# Substitutions in an antibody Fv modelled against a DUF2267 domain-containing protein

## The starting design and its pose

The starting design is an antibody Fv that sits against a mostly helical surface of its target, a DUF2267 domain-containing protein from Actinomycetes. All structures and outcomes here are computed, so the rankings express predicted interface quality and rest on no experiment.

Target sequence: MQYDEFITSVGARGVPREEADTLTHATLRVLAERLTGGEAHDLRAQLPGELQADLIPPTPEAEPFGPAEFAQRVARQAKTEEADARQGMVAVLATTQDAVEPGEFDDVLAQLGREYAELIGSAR

Starting design: VH: QVQLVQSGAEVKKPGASVKVSCKAFGYNFTDHYIHWVRQAPGQGLEWVGWIDPDNGKTNYAQKFQGRVTMTRDTSISTAYMELSRLRSDDTAVYYCARSPKNPNDNIALNYWGQGTMVTVSS VL: DIQMTQSPSSVSASVGDRVTIACRASQSTDGGFNWYQQRPGKAPQLLIYADSILKSGVPSRFSGSGSGTDFTLTINSLQPEDFATYYCQQSYGGRATFGGGTKLEIK

Folding the sequences together gives this model.
């Protein structure tokens, strides 16, 4: 999936086009904090080149936060309202699922857990 | 494509040791745990333990503590399980399987090797 | 350690039937609950992880549900390829524990 196609797909999930780039980058950066370094590495190899730098973990260890904290971190990075950040988070994660091999996103969901899977499923 | 390929069948006498290998393909070997699971003939699955290939840290089921050693060689993407002081009830198929490393300790064995039959007979 | 009770130990069913397999753990899982299918002579395969998420490629007739200590695998409209042994597995404290298995046999 190319970068423009990725951003278009995020917008198709209800994110205003003018915010889609910002929320995509912010969501992937927060995801890098939530995943182990190995999983972040495997995932970013399947994304558009423009997005791969976002999935470089900023710290040595993954943090096991839930979707509410995830959305708060996205909101801070994107400088948006939490409701918009939550919508962006769900749209970007669902688009990421579509962009990568199904087995790769199973590995991501195994780390994130049931609560995240329920959110992504409601956005589909 | 993720694949785990194990060493061939072994026949051992009681009191001996066995070392089974598991070579990983199609992913970054140090990024995921390797687990070992055994299945005696006609029986269910029994978890033996895991190794973190990045640092060599292990976690063994209590039943196997003191008899099992898990190691790896990252230069050839290979994990090993060695079981010592073998008994006839150690006769089983030994599988390696991969799980994502997970901050919540969630273990999902998403890829499995083909299994290695270990027969212990006098 | 964790004790896992899986029931029934075997079940006979026909193609098209609905089958339910239950597992009960002695302690609540915080690391998730998984289901595996094993055909005779083959390695187990992951069907469902994190309680209810279908692994990619698994048919939608499979579903997982439950929470706490009680979990269920449901197979709707059985197909010939579904006759196999099924195992539940709990994660807890960085360790895995399998249920005893359920052998699903044709009729």

Residues are numbered sequentially along each chain, without an antibody numbering scheme. Binder residues carry the prefix VH or VL, and all others belong to the target.

CDR-H3 and CDR-L2 meet the target helix that bears Asp106 and Asp107. VH Arg98 forms a salt bridge with Asp107, VH Asn110 hydrogen-bonds to the same residue, and VH Pro100 rests against Asp107 and Gln111. VL Ser56 and the framework residue VL Tyr49 hydrogen-bond to Asp106. On one flank, VL Asp51 pairs with Arg114. On the other, VH Asp31 lies against Gly38, near the like-charged Asp42.

Each step modifies the baseline, meaning the best design so far, and its substitutions are carried forward only if the variant ranks higher.

## CDR-H3 and the surface around target Asp107

Step 1 makes the substitution VH Tyr111Leu, and the variant ranks lower. The tyrosine, at the end of CDR-H3, only grazes target Gly103, yet with leucine the complex cannot be placed reliably. So marginal a contact does not explain the result, although the ring may help support the loop.

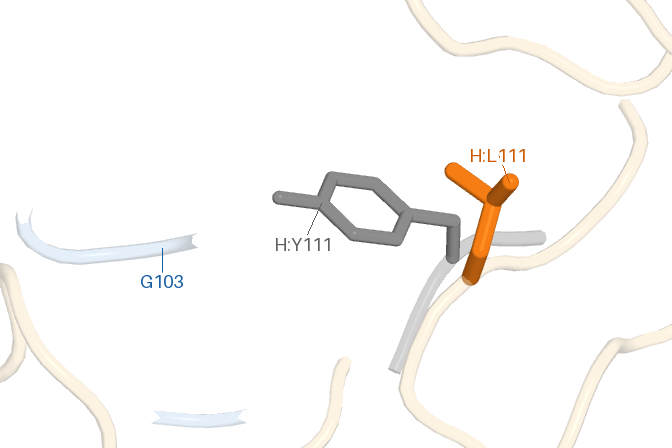
VH Tyr111Leu beside target Gly103, with the old side chain in gray, the new one in orange and target residues in blue. Here and below, any dashes link polar atoms that lie close in one sampled model; the text follows the consensus of the predictions, so the two can differ.

With VH Arg98Asn in step 2, predicted affinity falls. Arginine reaches from the base of CDR-H3 to pair with target Asp107, whereas the asparagine variant yields no dependable pose. A short, neutral amide probably cannot replace that salt bridge.

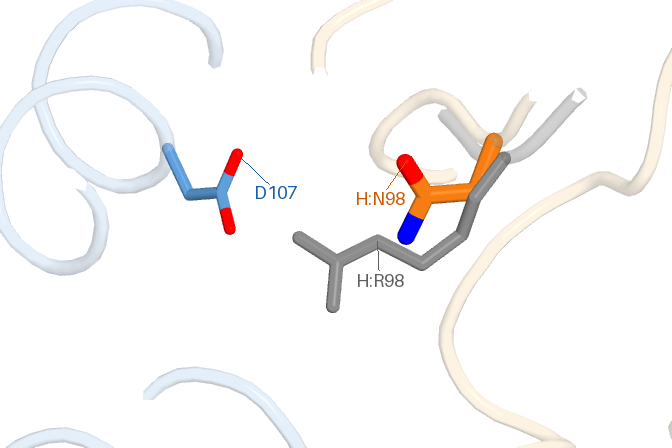
VH Arg98Asn with target Asp107.

Step 3 introduces VH Asn104Ile, and the predicted effect is negative. The asparagine, midway along CDR-H3, lies at the fringe of target Arg34, Pro64 and Gln111. The placement of the variant is uncertain, so its contacts offer no explanation.

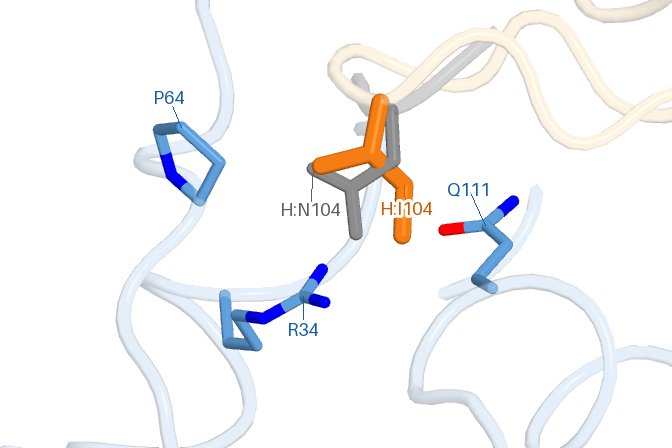
VH Asn104Ile near target Arg34, Pro64 and Gln111.

In step 4, VH Asn104Leu leaves the ranking about the same. Leucine settles against target Pro64, but VH Lys101 loses its packing with Thr36, VH Asn102 its packing with Gln111, and VH Asn106 its hydrogen bond to the Ala110 backbone. The gain and the losses may cancel. The contrast with isoleucine suggests that this position tolerates a hydrophobic side chain better when it does not branch next to the backbone. The starting design remains the baseline.

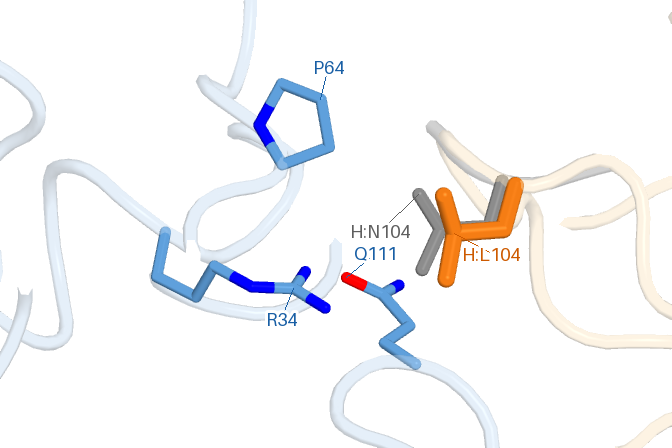
VH Asn104Leu near target Arg34, Pro64 and Gln111.

## The VL loops and target Arg114

Step 5 combines VL Gly32Glu + VL Ile53Val, and predicted affinity rises sharply. The glycine in CDR-L1 has no persistent contact, whereas glutamate lies against target Gly113 and Arg114 and hydrogen-bonds to the Arg114 backbone. In CDR-L2, the smaller valine only skims Leu109 and Ala117, against which isoleucine packs. VL Ala50 also gains contact with Arg114, while VH His32 and VH Asn106 lose hydrogen bonds and VH Lys101 leaves Thr36.

An acidic side chain beside the target arginine is a plausible source of the gain, but neither substitution is tested alone. Both enter the baseline.

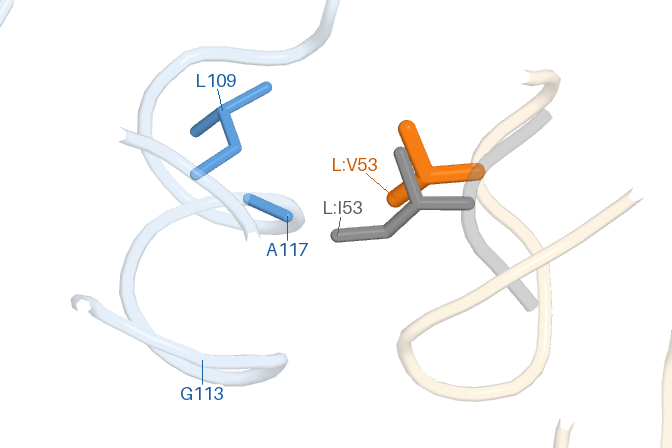
VL Ile53Val with target Leu109, Gly113 and Ala117.

VL Gly31Asn, in step 6, ranks lower than this new baseline. The glycine backbone hydrogen-bonds to target Arg114, and asparagine keeps only a glancing contact. Glycine permits backbone angles that other residues adopt less easily, which may let CDR-L1 present its main chain to the arginine.

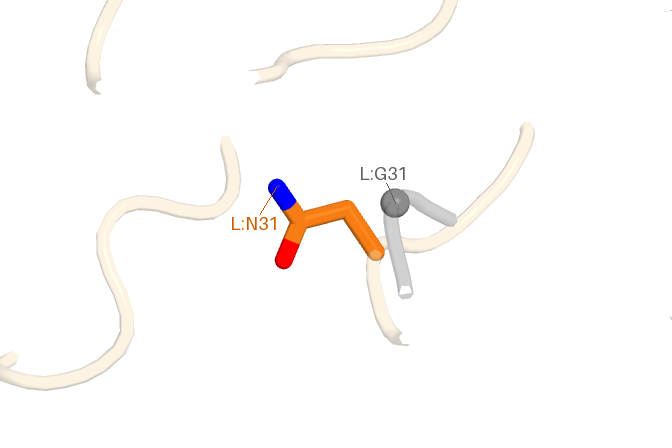
VL Gly31Asn, with no target residue close enough to be drawn.

Step 7 tests VL Ala50Leu, and the modelled interface deteriorates. Alanine in CDR-L2 sits against target Arg114. Leucine contacts Leu109 and Gly113 instead, and VL Glu32 loses its hydrogen bond to the Arg114 backbone. The added bulk appears to disturb the fit around the arginine.

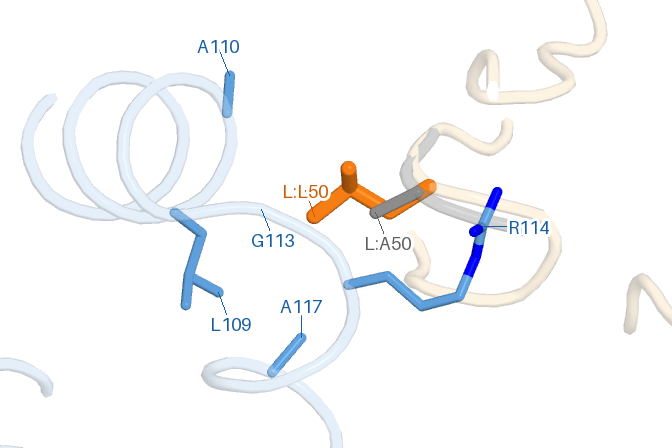
VL Ala50Leu among target Leu109, Ala110, Gly113, Arg114 and Ala117.

For VL Asp51Ser in step 8, the predicted effect is negative. Serine still touches target Arg114 but cannot form the salt bridge that aspartate makes. A backbone hydrogen bond from VL Gly66 to Arg114 appears without making up the difference, which suggests that the negative charge matters here.

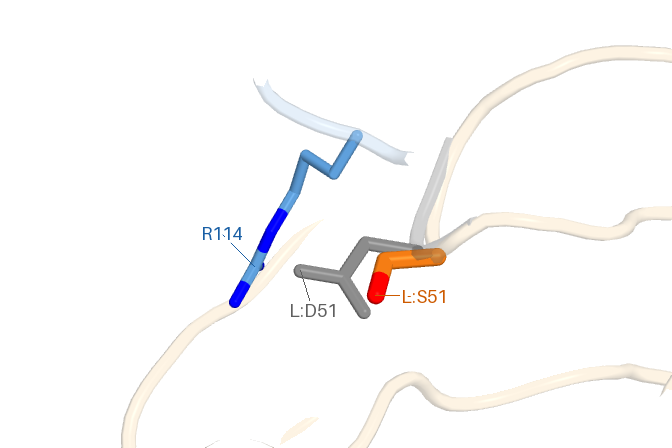
VL Asp51Ser with target Arg114.

## CDR-H3 and the loops on either side

Step 9 makes VH Arg98Leu, and predicted affinity falls steeply. The salt bridge to target Asp107 disappears, and leucine finds no lasting contact in its place. Since a polar and a hydrophobic neutral replacement both rank lower, the charge and reach of arginine are probably what this position needs.

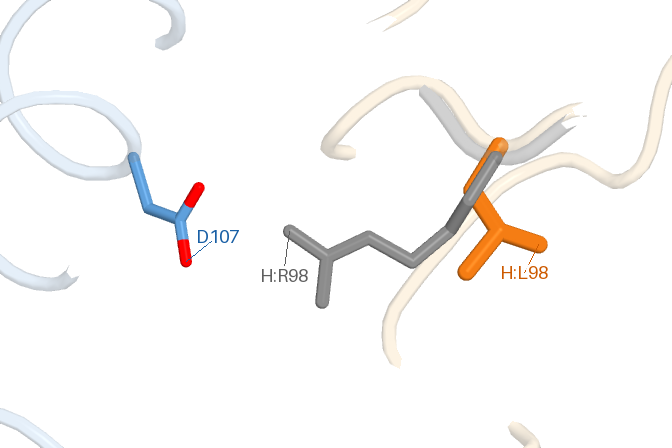
VH Arg98Leu with target Asp107.

With VH Pro100Val in step 10, the modelled interface improves. In the current baseline, proline packs only against target Ala110, while valine covers Asp107, Ala110 and Gln111. These residues lie on one face of the helix, about a turn apart, and a compact branched side chain seems to fit the surface between them. VH Val100 is carried forward.

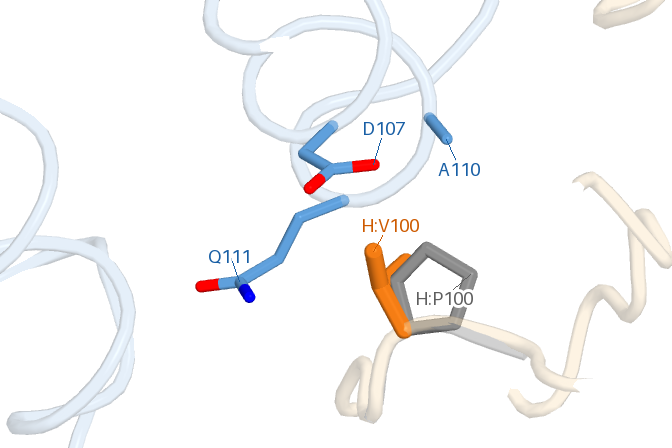
VH Pro100Val against target Asp107, Ala110 and Gln111.

Step 11 pairs VH Asp31Ser + VL Gly31Asn, and predicted affinity is essentially unchanged. In CDR-H1, serine removes the negative charge near target Asp42, hydrogen-bonds to that residue and rests on Gly38. In CDR-L1, asparagine again gives up the backbone hydrogen bond to Arg114. Elsewhere, VH His32 gains a hydrogen bond to Asp107 and VH Pro103 meets Ala62, while VH Lys101 loses its backbone bond to Gln111.

Because the VL substitution alone ranks lower in step 6, a benefit from the serine may be offsetting it, although the serine is never tested separately. Neither is kept.

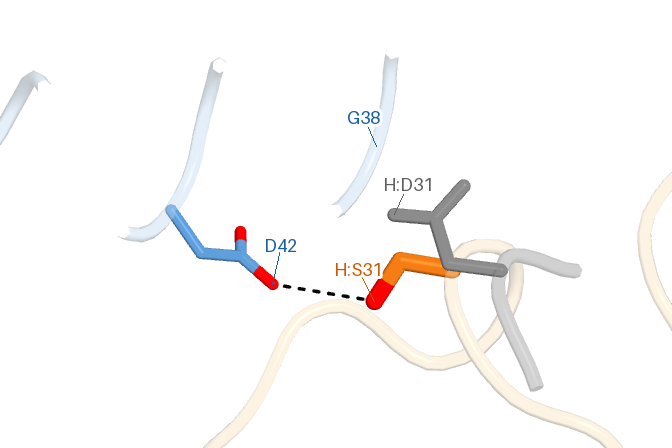
VH Asp31Ser with target Gly38 and Asp42.

In step 12, VL Glu32Tyr ranks far lower. Tyrosine reproduces both the packing against target Gly113 and Arg114 and the hydrogen bond to the Arg114 backbone, and the only contact lost is between VH Asn102 and Gln111. The contacts thus account poorly for so large a drop. Loss of the negative charge near Arg114 is one possible cause, and the bulk of the ring is another.

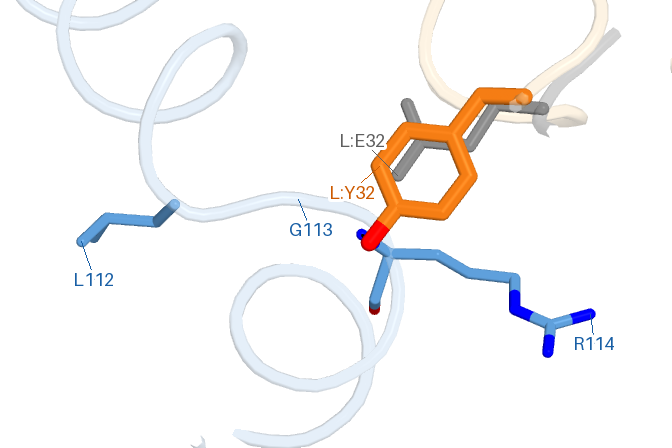
VL Glu32Tyr with target Leu112, Gly113 and Arg114.

Step 13 introduces VH Val100Leu + VH Asn102Ser, with a strongly negative predicted effect. In the baseline, the valine lies across target Asp107, Ala110 and Gln111, and the asparagine hydrogen-bonds to the Ala110 backbone while touching Gln111. The variant has no trustworthy pose. Leucine may be too long for its site or serine too short for its own, and the two effects cannot be separated.

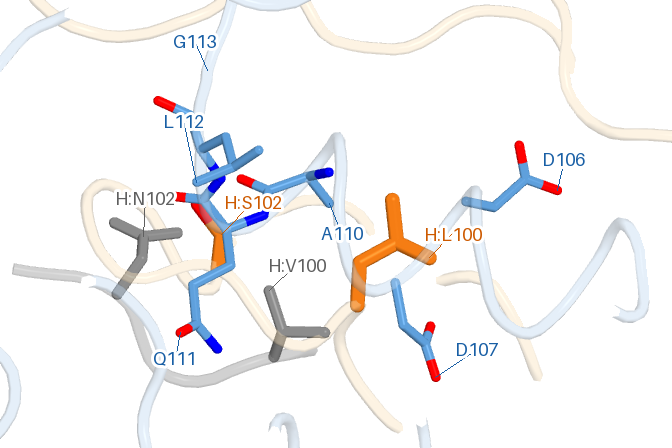
VH Val100Leu + VH Asn102Ser laid onto the baseline pose, with nearby target residues including Asp107, Ala110 and Gln111.

Step 14 applies VL Ala50Tyr + VL Leu54Arg, and the modelled interface deteriorates severely. Tyrosine keeps the contact that alanine has with target Arg114, extends to Ala110 and Gly113, and hydrogen-bonds to the Ala110 backbone. However, VL Asp30 and VL Glu32 lose their hydrogen bonds to Arg114, and VL Glu32 also parts from Gly113. At VL position 54, leucine and arginine alike only brush Asp106.

The pattern resembles step 7 and suggests that bulk at VL position 50 displaces CDR-L1, though a contribution from the new arginine cannot be excluded.

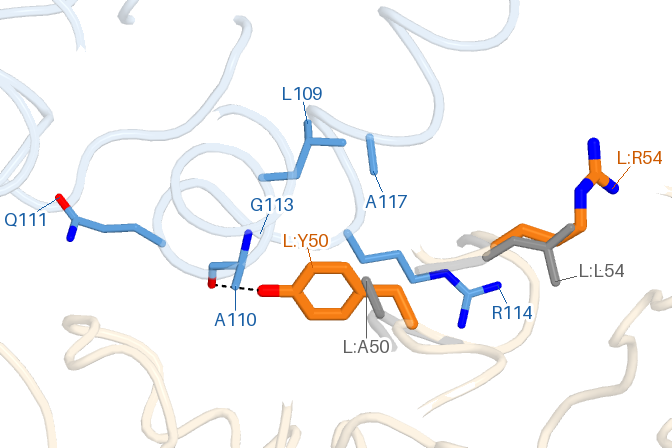
VL Ala50Tyr + VL Leu54Arg, with nearby target residues including Ala110, Gly113 and Arg114.

The predicted effect of VH Ala108Val, in step 15, is neutral. Alanine at this CDR-H3 position has no consistent contact, while valine reaches target Ala110. That residue is already contacted by VH Val100, so further packing may add little. The baseline keeps the alanine.

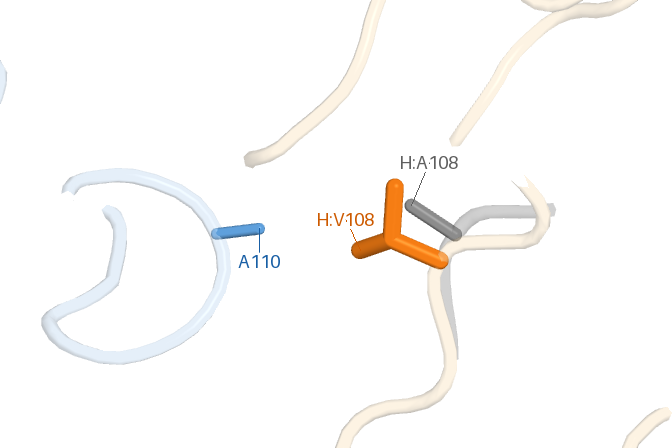
VH Ala108Val with target Ala110.

## CDR-H1 and the helix bearing target Asp42

In step 16, VH Asp31Leu + VH Arg98Lys ranks lower. Leucine removes the like charge near target Asp42 and lies against Gly38, and VH Pro103 gains contact with Ala62. Lysine, although positive, scarcely reaches Asp107 and does not keep the salt bridge. That loss is the likelier cause, given the other replacements of VH Arg98, but the paired change leaves the effect of the leucine unknown.

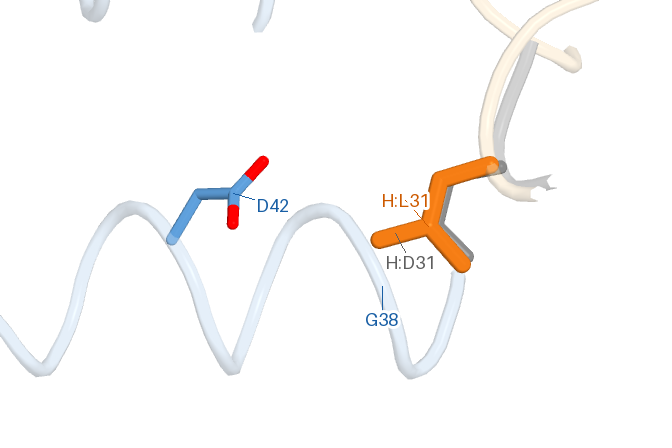
VH Asp31Leu with target Gly38 and Asp42.

Step 17 makes VH Asp31His, and predicted affinity rises. In place of an acid close to target Asp42, histidine hydrogen-bonds to Asp42 and to the Gly38 backbone, and its ring nestles against Gly38, His41 and Asp42. VH Asn28 gains a hydrogen bond to Asp42 and VH Pro103 meets Gln111, while VL Glu32 loses contact with Gly113. The gain probably comes from exchanging charge repulsion for a side chain that can both donate hydrogen bonds and cover the flat helix surface left by a glycine. The substitution is kept.

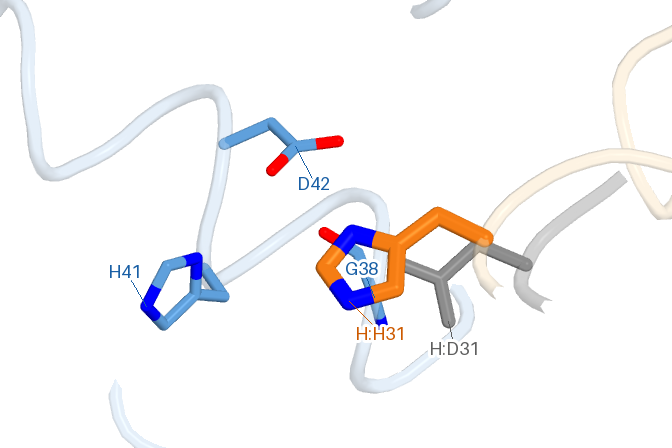
VH Asp31His with target Gly38, His41 and Asp42.

## The interface as a whole

The design from step 17 is the best of the series. It carries VH Asp31His + VH Pro100Val + VL Gly32Glu + VL Ile53Val, ranks far higher than the start, and has a confidently predicted interface.

Final design: VH: QVQLVQSGAEVKKPGASVKVSCKAFGYNFTHHYIHWVRQAPGQGLEWVGWIDPDNGKTNYAQKFQGRVTMTRDTSISTAYMELSRLRSDDTAVYYCARSVKNPNDNIALNYWGQGTMVTVSS VL: DIQMTQSPSSVSASVGDRVTIACRASQSTDGEFNWYQQRPGKAPQLLIYADSVLKSGVPSRFSGSGSGTDFTLTINSLQPEDFATYYCQQSYGGRATFGGGTKLEIK

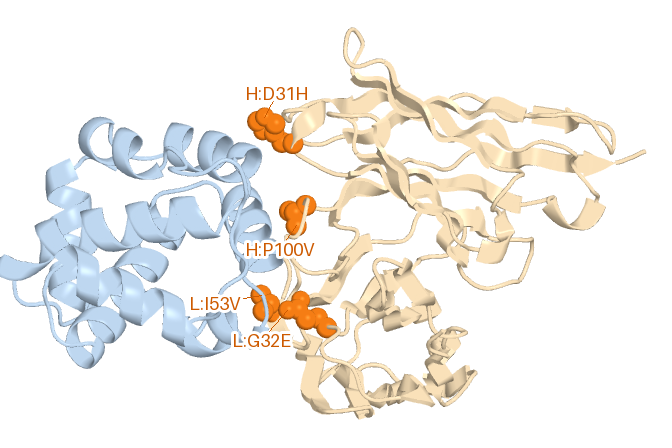
The final complex, with the target in pale blue, the binder in pale orange and the side chains that differ from the start as orange spheres.

At the central helix, the predictions favor arginine at VH position 98 to pair with target Asp107, and a compact hydrophobic side chain, valine, at VH position 100. VH Asn102, VH Pro103, VH Asn110, VL Tyr49 and VL Ser56 supply the surrounding hydrogen bonds and packing, although none is varied alone.

Around target Arg114, they favor acidic side chains at VL positions 32 and 51, with small residues beside them: glycine at VL position 31 and alanine at VL position 50. Opposite target Gly38 and Asp42, they favor histidine at VH position 31, a hydrogen-bond donor that also packs, over an acid.

The changes to avoid, according to the predictions, are breaking either salt bridge, crowding target Arg114 with larger side chains, and placing leucine at VH position 111 or isoleucine at VH position 104. Extra hydrophobic contact from leucine at VH position 104 or valine at VH position 108 brings no predicted gain. New packing is expected to help most when it leaves the charge pairs and hydrogen bonds around target Asp107 and Arg114 in place.